The target is a DUF2634 domain-containing protein from Bacillaceae. Its binding site spans a helix, a neighbouring stretch of strand and the loop between them, and the binder is a 66-residue helical minibinder.

Target sequence: MYMKNLYINPATNDIELDMQNGFKMIEGSDELVQAVAVAFKTAKGSWFLNPKHGFDRTTVQVKQYDESLVTNALFETALQDERVENIQDITFDYNKEHRKLSVDFKFTEKETGDVLEGRV

Starting binder: SNVPNMIARRIDEATTLEEAVRAAKEILKKYEDDDNAKIYANNAYALIAQKFGISFEEAARLVQSN

Modelled complex:
């Protein structure tokens, strides 16, 4: 099921205004890629109505992280959206100095069978 | 070939947790020497966990058990 939603600028993590008539929107496969990217940016437990939603940040908030535990958490997060059928690939990089997690992901969309990809 | 798609379809077709675990074990065994074997396993664990309302860790334990 494709949806239409607010666009979120990946550099600012904020919504944007369209010059003509309000909020910039995103739709189709790009909206789904954004939804998955937003899930990676959402701290697991921070969403009152669904505390299981998001990424378990405790897997990277340690002195030395276990790559397998981080990867497991990324898979769980990506598959929370029912439109994601499976994960084709996930890789990540964690910069301890800046406390920044970068994720590259590929997944199969359930309804179309299309392989979509994105980066956070 | 697209092993993650095959895993997802077998788990989606399963009507019981036991059936899903059995399907995952069969596929993961067949592709155990593949460079992407870990990706396949993680797909199976996450999909089983989501479908049957159990934790990722419990799904992994079930699939890995004898």

The target's helix presents hydrophobic F75 and L79 alongside N72 and E76, while its strands offer E85, N86, I87, Q88, D89 and T108. Nothing here is measured: every structure and outcome is a computed prediction. Each variant makes one substitution in the incumbent, the best binder so far, and is compared with it.

## Variant 1: K38M

If you try K38M in the binder, what outcome for binding do you anticipate?

Prediction: An improvement. K38, on binder helix 3, only grazes target S68, and methionine has no lasting contact with the target. Binder A46 also loses its packing against target L79, so the contacts do not explain the gain. K38M is carried forward in the new incumbent.

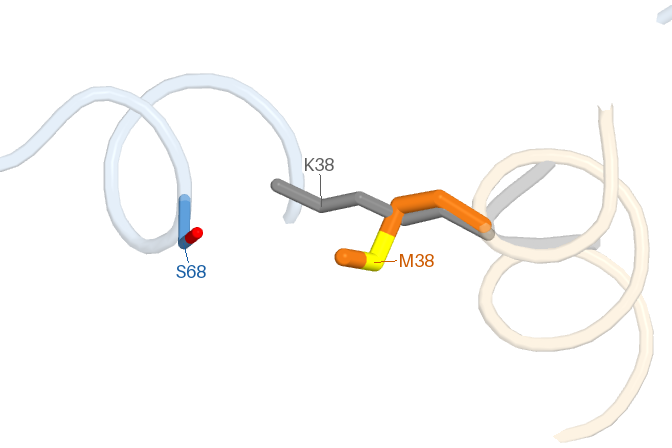
K38M near target S68, with the old side chain in gray, the new one in orange and the target's residues in blue. Dashes in these pictures mark polar contacts in a single prediction; the text goes by what most predictions agree on, which may be fewer bonds.

## Variant 2: F56D

Is F56D expected to increase the binder's affinity for the target?

Prediction: No; a large decrease is expected. F56, on binder helix 4, rests against target N72 and E76. Aspartate gives up that packing and brings a negative charge close to E76. Lost surface contact and charge repulsion probably both contribute.

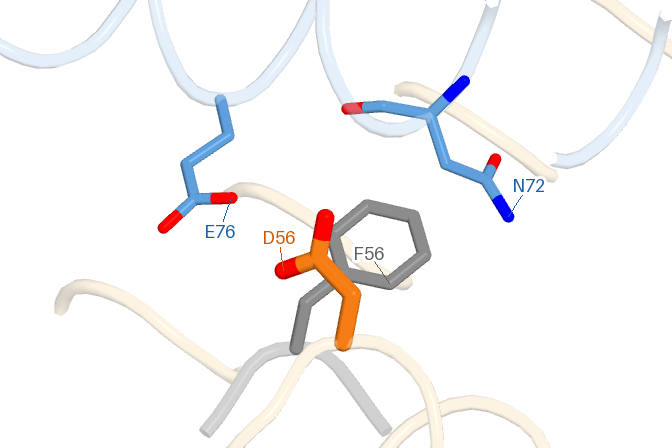
F56D with target N72 and E76.

## Variant 3: I39R

How does the binder with I39R compare with the incumbent?

Prediction: It probably underperforms by a wide margin. I39, on binder helix 3, lies against target D89. Arginine might seem a natural partner for that acid, but the variant cannot be placed reliably on the target. A long, charged side chain may fit poorly where compact isoleucine sits.

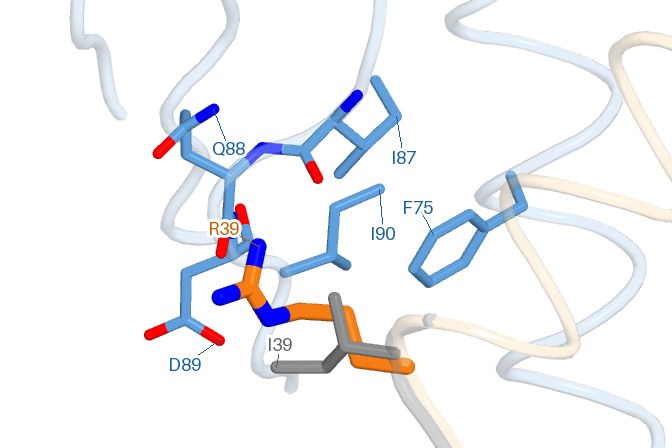
The I39R variant laid onto the incumbent's pose, with target F75, I87, Q88, D89 and I90.

## Variant 4: R22K

Would R22K strengthen the binder's grip on the target?

Prediction: No, modelled binding stays roughly where it is. Neither arginine nor lysine at this position on binder helix 2 keeps contact with the target. The swap also preserves the positive charge, so the interface probably feels little difference. The incumbent keeps R22.

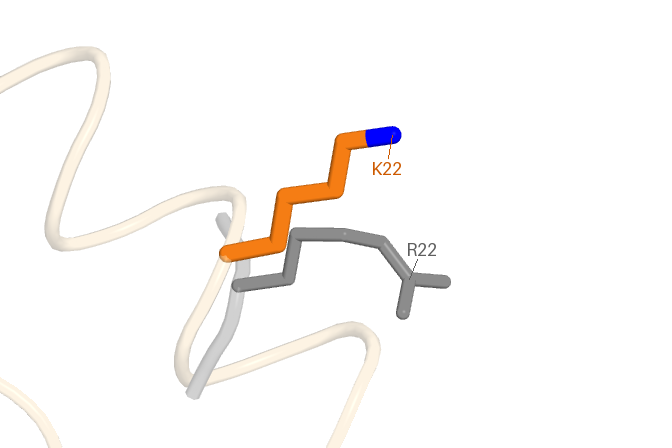
R22K, with no target residue close enough to be drawn.

## Variant 5: L47W

Is the effect of L47W on affinity positive, negative or null?

Prediction: Strongly negative. L47, on binder helix 3, makes a hydrophobic contact with target L79. With tryptophan, no dependable bound arrangement emerges. Tryptophan is hydrophobic too, but its broad, rigid rings may not fit a space that suits leucine.

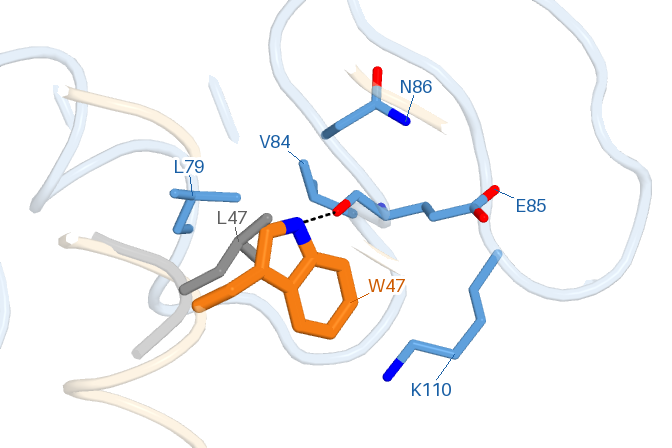
L47W with target L79, V84, E85, N86 and K110.

## Variant 6: A8T

Is A8T likely to reinforce the interaction with the target?

Prediction: No, it likely undermines it. A8, on binder helix 1, sits against target E85. Threonine keeps that contact and hydrogen-bonds to target N86, as the backbone of binder P4 now does too. However, binder F56 loses its packing against target E76. The larger side chain may shift the binder, at a cost the new hydrogen bonds do not repay.

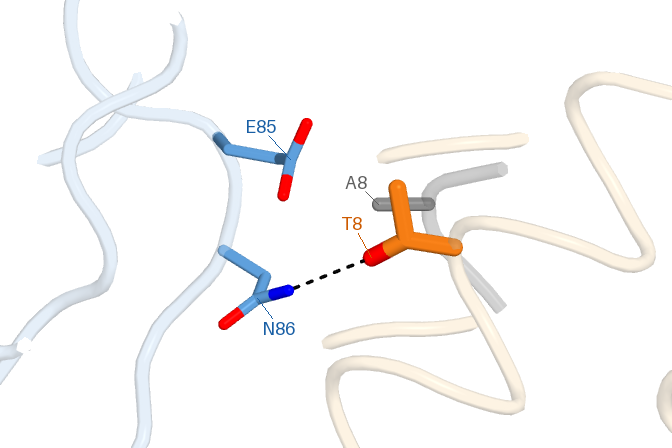
A8T with target E85 and N86.

## Variant 7: L47R

What would you expect L47R to do to binding?

Prediction: A steep decline. Binder L47 nestles against target L79, whereas the arginine variant has no trustworthy placement. Together with the tryptophan result, this suggests that the position needs both moderate size and nonpolar character.

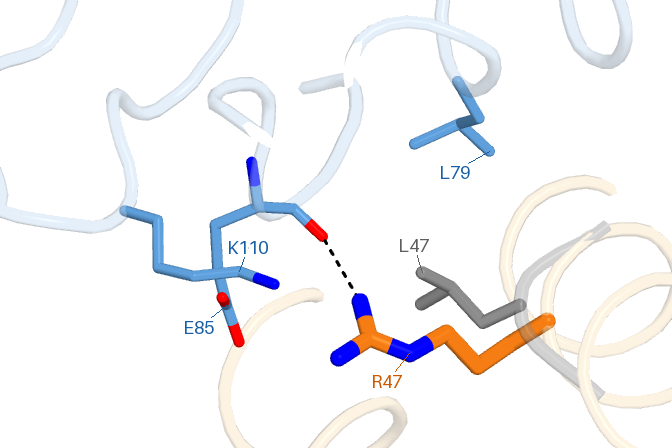
L47R with target L79, E85 and K110.

## Variant 8: A8R

Is A8R expected to raise affinity?

Prediction: No; a large drop is expected. Binder A8 touches target E85, but offering that acid a positive partner leaves the bound arrangement uncertain. As with threonine, the likely trouble is size: there may be room for little more than alanine's methyl group.

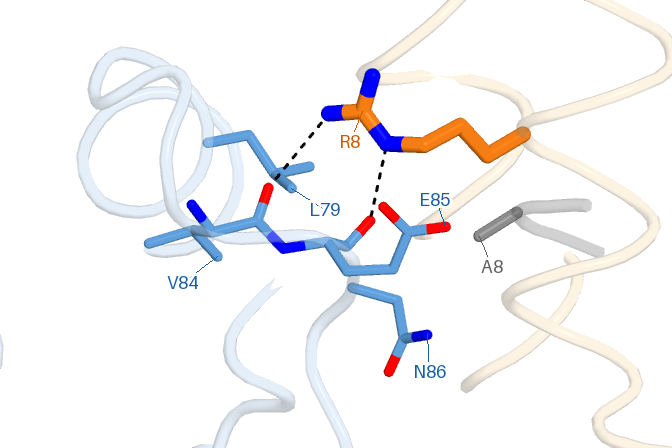
A8R with target L79, V84, E85 and N86.

## Variant 9: N42M

How does N42M fare against the incumbent?

Prediction: It probably falls far short. N42, on binder helix 3, leans on target F75. Methionine keeps that contact and also reaches target T71 and N72. The added contacts do not account for the decline, and they show that touching more of the target need not make a better design.

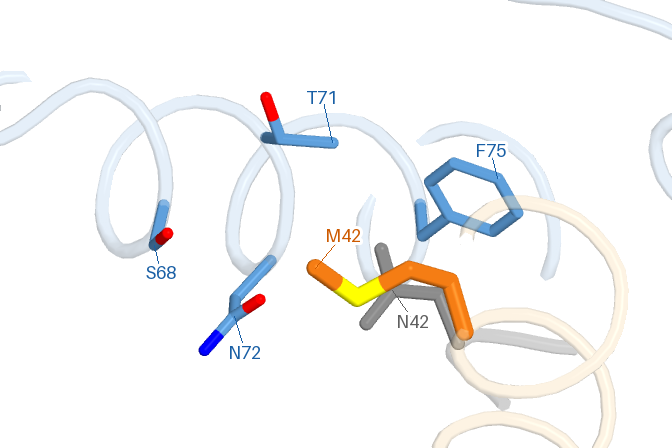
N42M with target S68, T71, N72 and F75.

## Variant 10: Q50S

Would Q50S tighten the binder's hold?

Prediction: No, computed binding stays about level. Q50, on binder helix 3, hydrogen-bonds to the backbone of target L79. The shorter serine only brushes that residue, while binder A46 regains its packing against it. Either these changes offset each other or the glutamine's bond is worth little. The substitution is not kept.

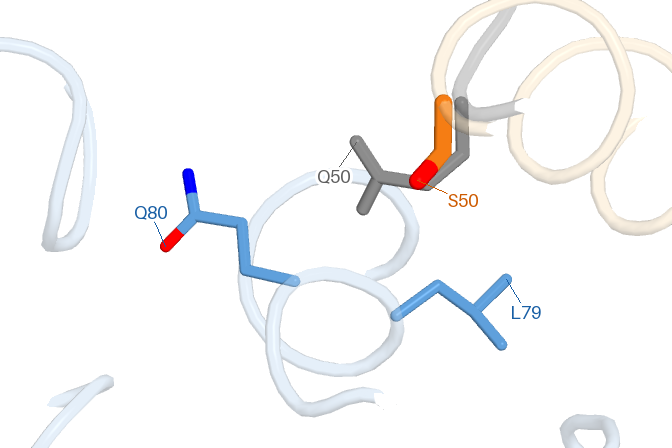
Q50S with target L79 and Q80.

## Variant 11: Q50R

Does Q50R have a positive, negative or null effect on affinity?

Prediction: Positive. Where binder Q50 bonds only to the backbone of target L79, arginine hydrogen-bonds to the backbones of target L79, D81 and V84 and lies against L79 and E82. Its long reach and several hydrogen-bond donors probably suit the carbonyl groups along this loop. Binder A46 again recovers its contact with L79, though that brings no net gain with serine. Q50R is carried forward, making the incumbent K38M+Q50R.

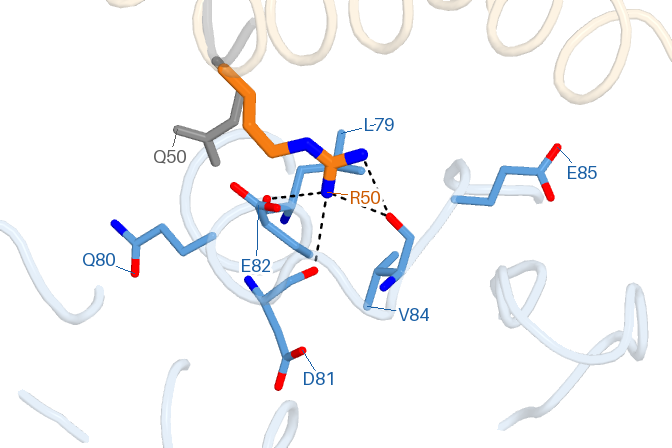
Q50R with target L79, Q80, D81, E82, V84 and E85.

## Variant 12: P4K

Is the interaction likely to be reinforced by P4K?

Prediction: No, likely undermined. P4, on binder helix 1, rests on target N86. Lysine instead lies against target Q88 and bonds to its backbone. Binder D12 gains a salt bridge with target K110, but binder I39 loses contact with target D89. Proline's compact, rigid ring may seat this end of the helix better than a flexible chain does.

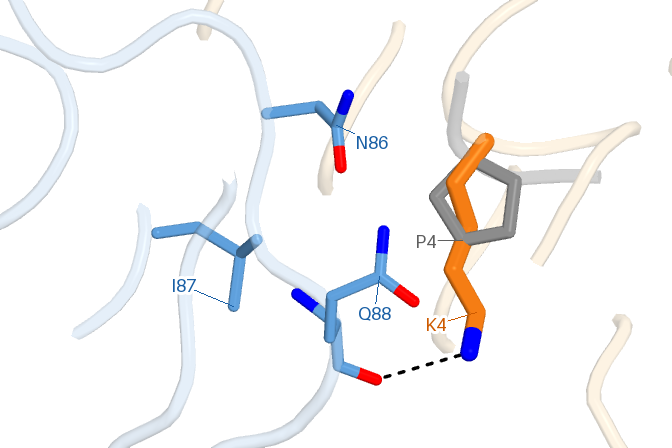
P4K with target N86, I87 and Q88.

## Variant 13: N2S

If you put N2S into the binder, what do you anticipate for binding?

Prediction: Essentially no change. N2, in the binder's opening loop, hydrogen-bonds to target Q88, and serine does the same. One small polar side chain appears to stand in for another. The incumbent keeps N2.

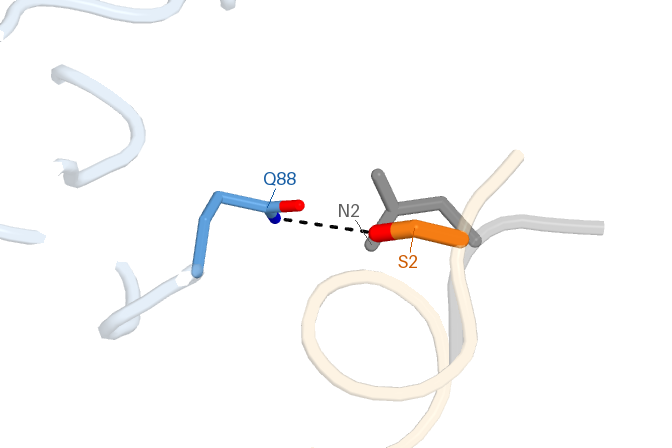
N2S with target Q88.

## Variant 14: I39E

Should I39E be expected to increase affinity?

Prediction: No; a decrease is expected. In the incumbent, binder I39 contacts target F75 and D89. Glutamate still touches F75, but trades the packing against D89 for a negative charge close to it. Repulsion between the acids is a plausible cause.

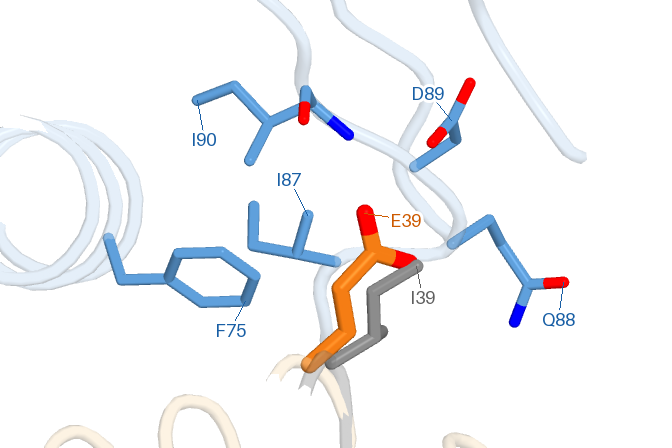
I39E with target F75, I87, Q88, D89 and I90.

## Variant 15: N2Y

How does N2Y measure up to the incumbent?

Prediction: It probably matches it. Tyrosine loses the hydrogen bond from binder N2 to target Q88 and finds no stable partner. Meanwhile the backbone of binder S1 bonds to Q88, and binder D12 forms a salt bridge with target K110. These may compensate, or the side chain here may simply matter little. N2Y is not kept.

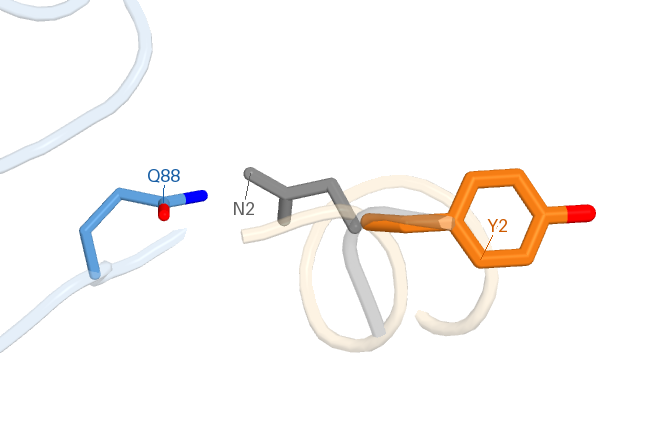
N2Y with target Q88.

## Variant 16: N5M

Would N5M give the binder a firmer grip?

Prediction: No, predicted binding hardly moves. N5, on binder helix 1, hydrogen-bonds to target N86 and T108, whereas methionine only skims target E85 and N86. The salt bridge from binder D12 to target K110 appears, while binder N43 and R50 lose their packing against target F75 and L79 respectively. The N5 bonds seem dispensable, but the incumbent stands.

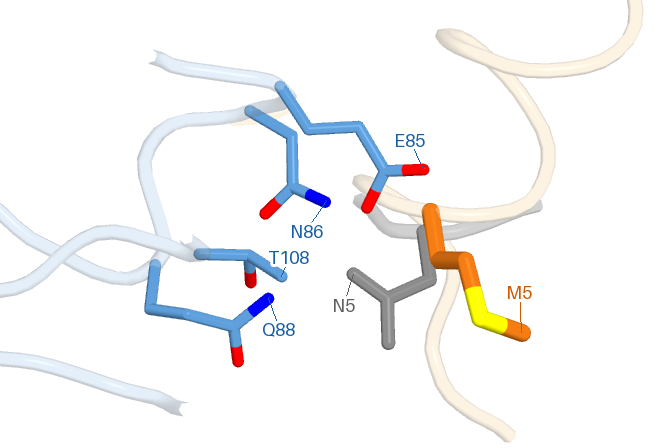
N5M with target E85, N86, Q88 and T108.

## Variant 17: A46I

Is the effect of A46I on affinity positive, negative or null?

Prediction: Strongly negative. A46, on binder helix 3, tucks against target L79. Isoleucine touches target F75 and E76 as well, but binder L47 and R50 both lose their packing against L79, and R50 loses its bond to the backbone of target D81. The extra bulk probably acts as a wedge, holding its neighbours off the target.

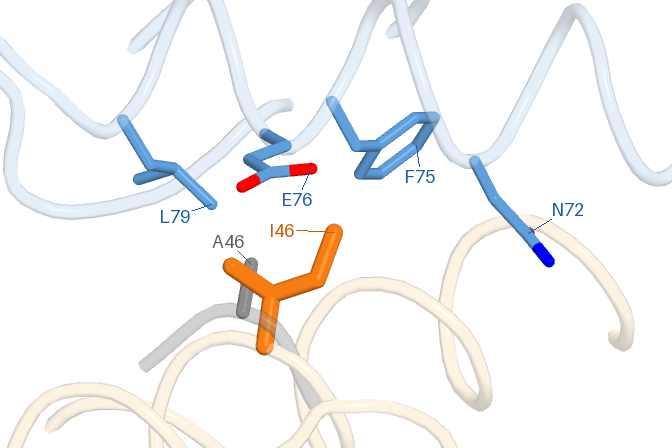
A46I with target N72, F75, E76 and L79.

## Variant 18: N43M

Is N43M likely to reinforce binding?

Prediction: No, it likely undermines it severely. N43, on binder helix 3, fits against target F75 and I87 and hydrogen-bonds to the I87 backbone. With methionine, the binder's position on the target is unresolved. Methionine lacks asparagine's amide, so the loss of a short polar anchor to the strand is a reasonable explanation.

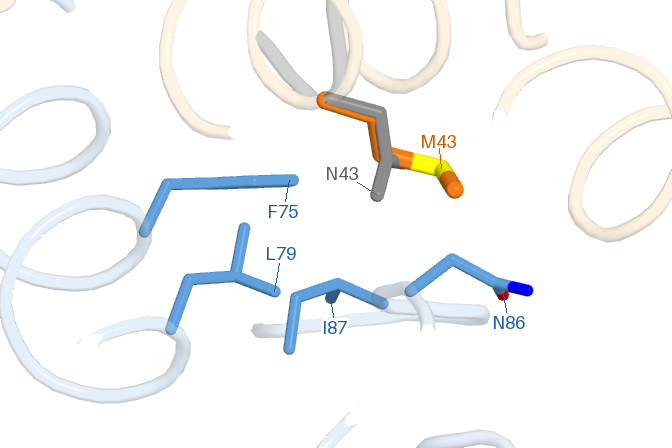
The N43M variant laid onto the incumbent's pose, with target F75, L79, N86 and I87.

## Variant 19: I39T

What outcome for binding would you anticipate from I39T?

Prediction: Essentially no change. Threonine keeps binder I39's contact with target F75 but not with D89, and binder A46 gains a contact with F75. Unlike arginine and glutamate, threonine is compact, uncharged and branched near the backbone, which may be enough to mimic isoleucine. The incumbent keeps I39.

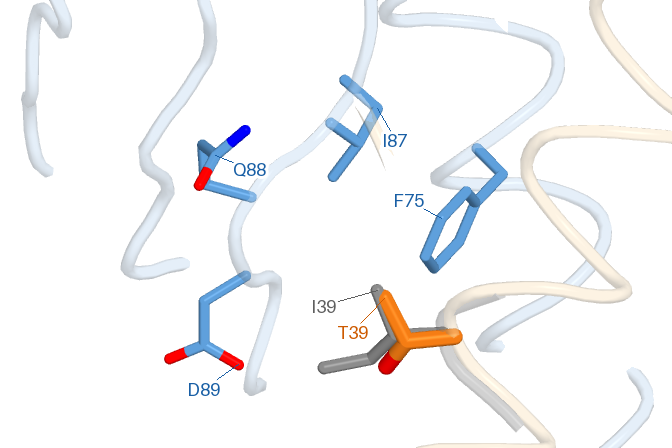
I39T with target F75, I87, Q88 and D89.

## What this target wants from a binder

The best design overall is K38M+Q50R, which is predicted to be far better than the starting binder and has a confidently modelled interface.

Final binder: SNVPNMIARRIDEATTLEEAVRAAKEILKKYEDDDNAMIYANNAYALIARKFGISFEEAARLVQSN

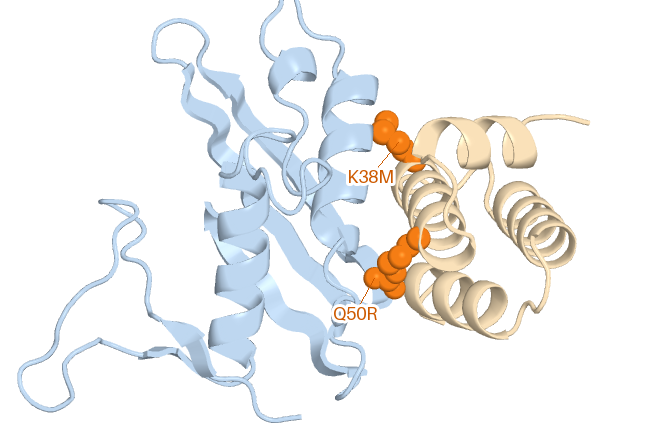
The final complex, with the target in pale blue, the binder in pale orange and the K38M+Q50R side chains as orange spheres.

The predictions favor an interface built on binder helix 3, laid across target F75 and L79. They prefer a compact, uncharged residue at binder position 39, asparagine over methionine at 42 and 43, a small alanine at 46 and a medium-sized hydrophobic leucine at 47. Hydrogen bonds to the target's backbone appear valuable, from binder N43 to the strand and from R50 to the loop. Methionine is favored over lysine at binder position 38, for reasons the contacts leave open.

On either side, the predictions favor binder P4 and A8 against target N86 and E85, and aromatic F56 against target N72 and E76. Binder positions 2, 5 and 22 tolerate the substitutions tried.

The predictions argue against extra bulk at binder positions 8, 46 and 47, and against acids at 39 and 56, which face target D89 and E76. A nearby target acid is not reason enough to add arginine, which fares badly at binder positions 8 and 39. Added contacts seem to help only where the side chain fits and the existing packing survives.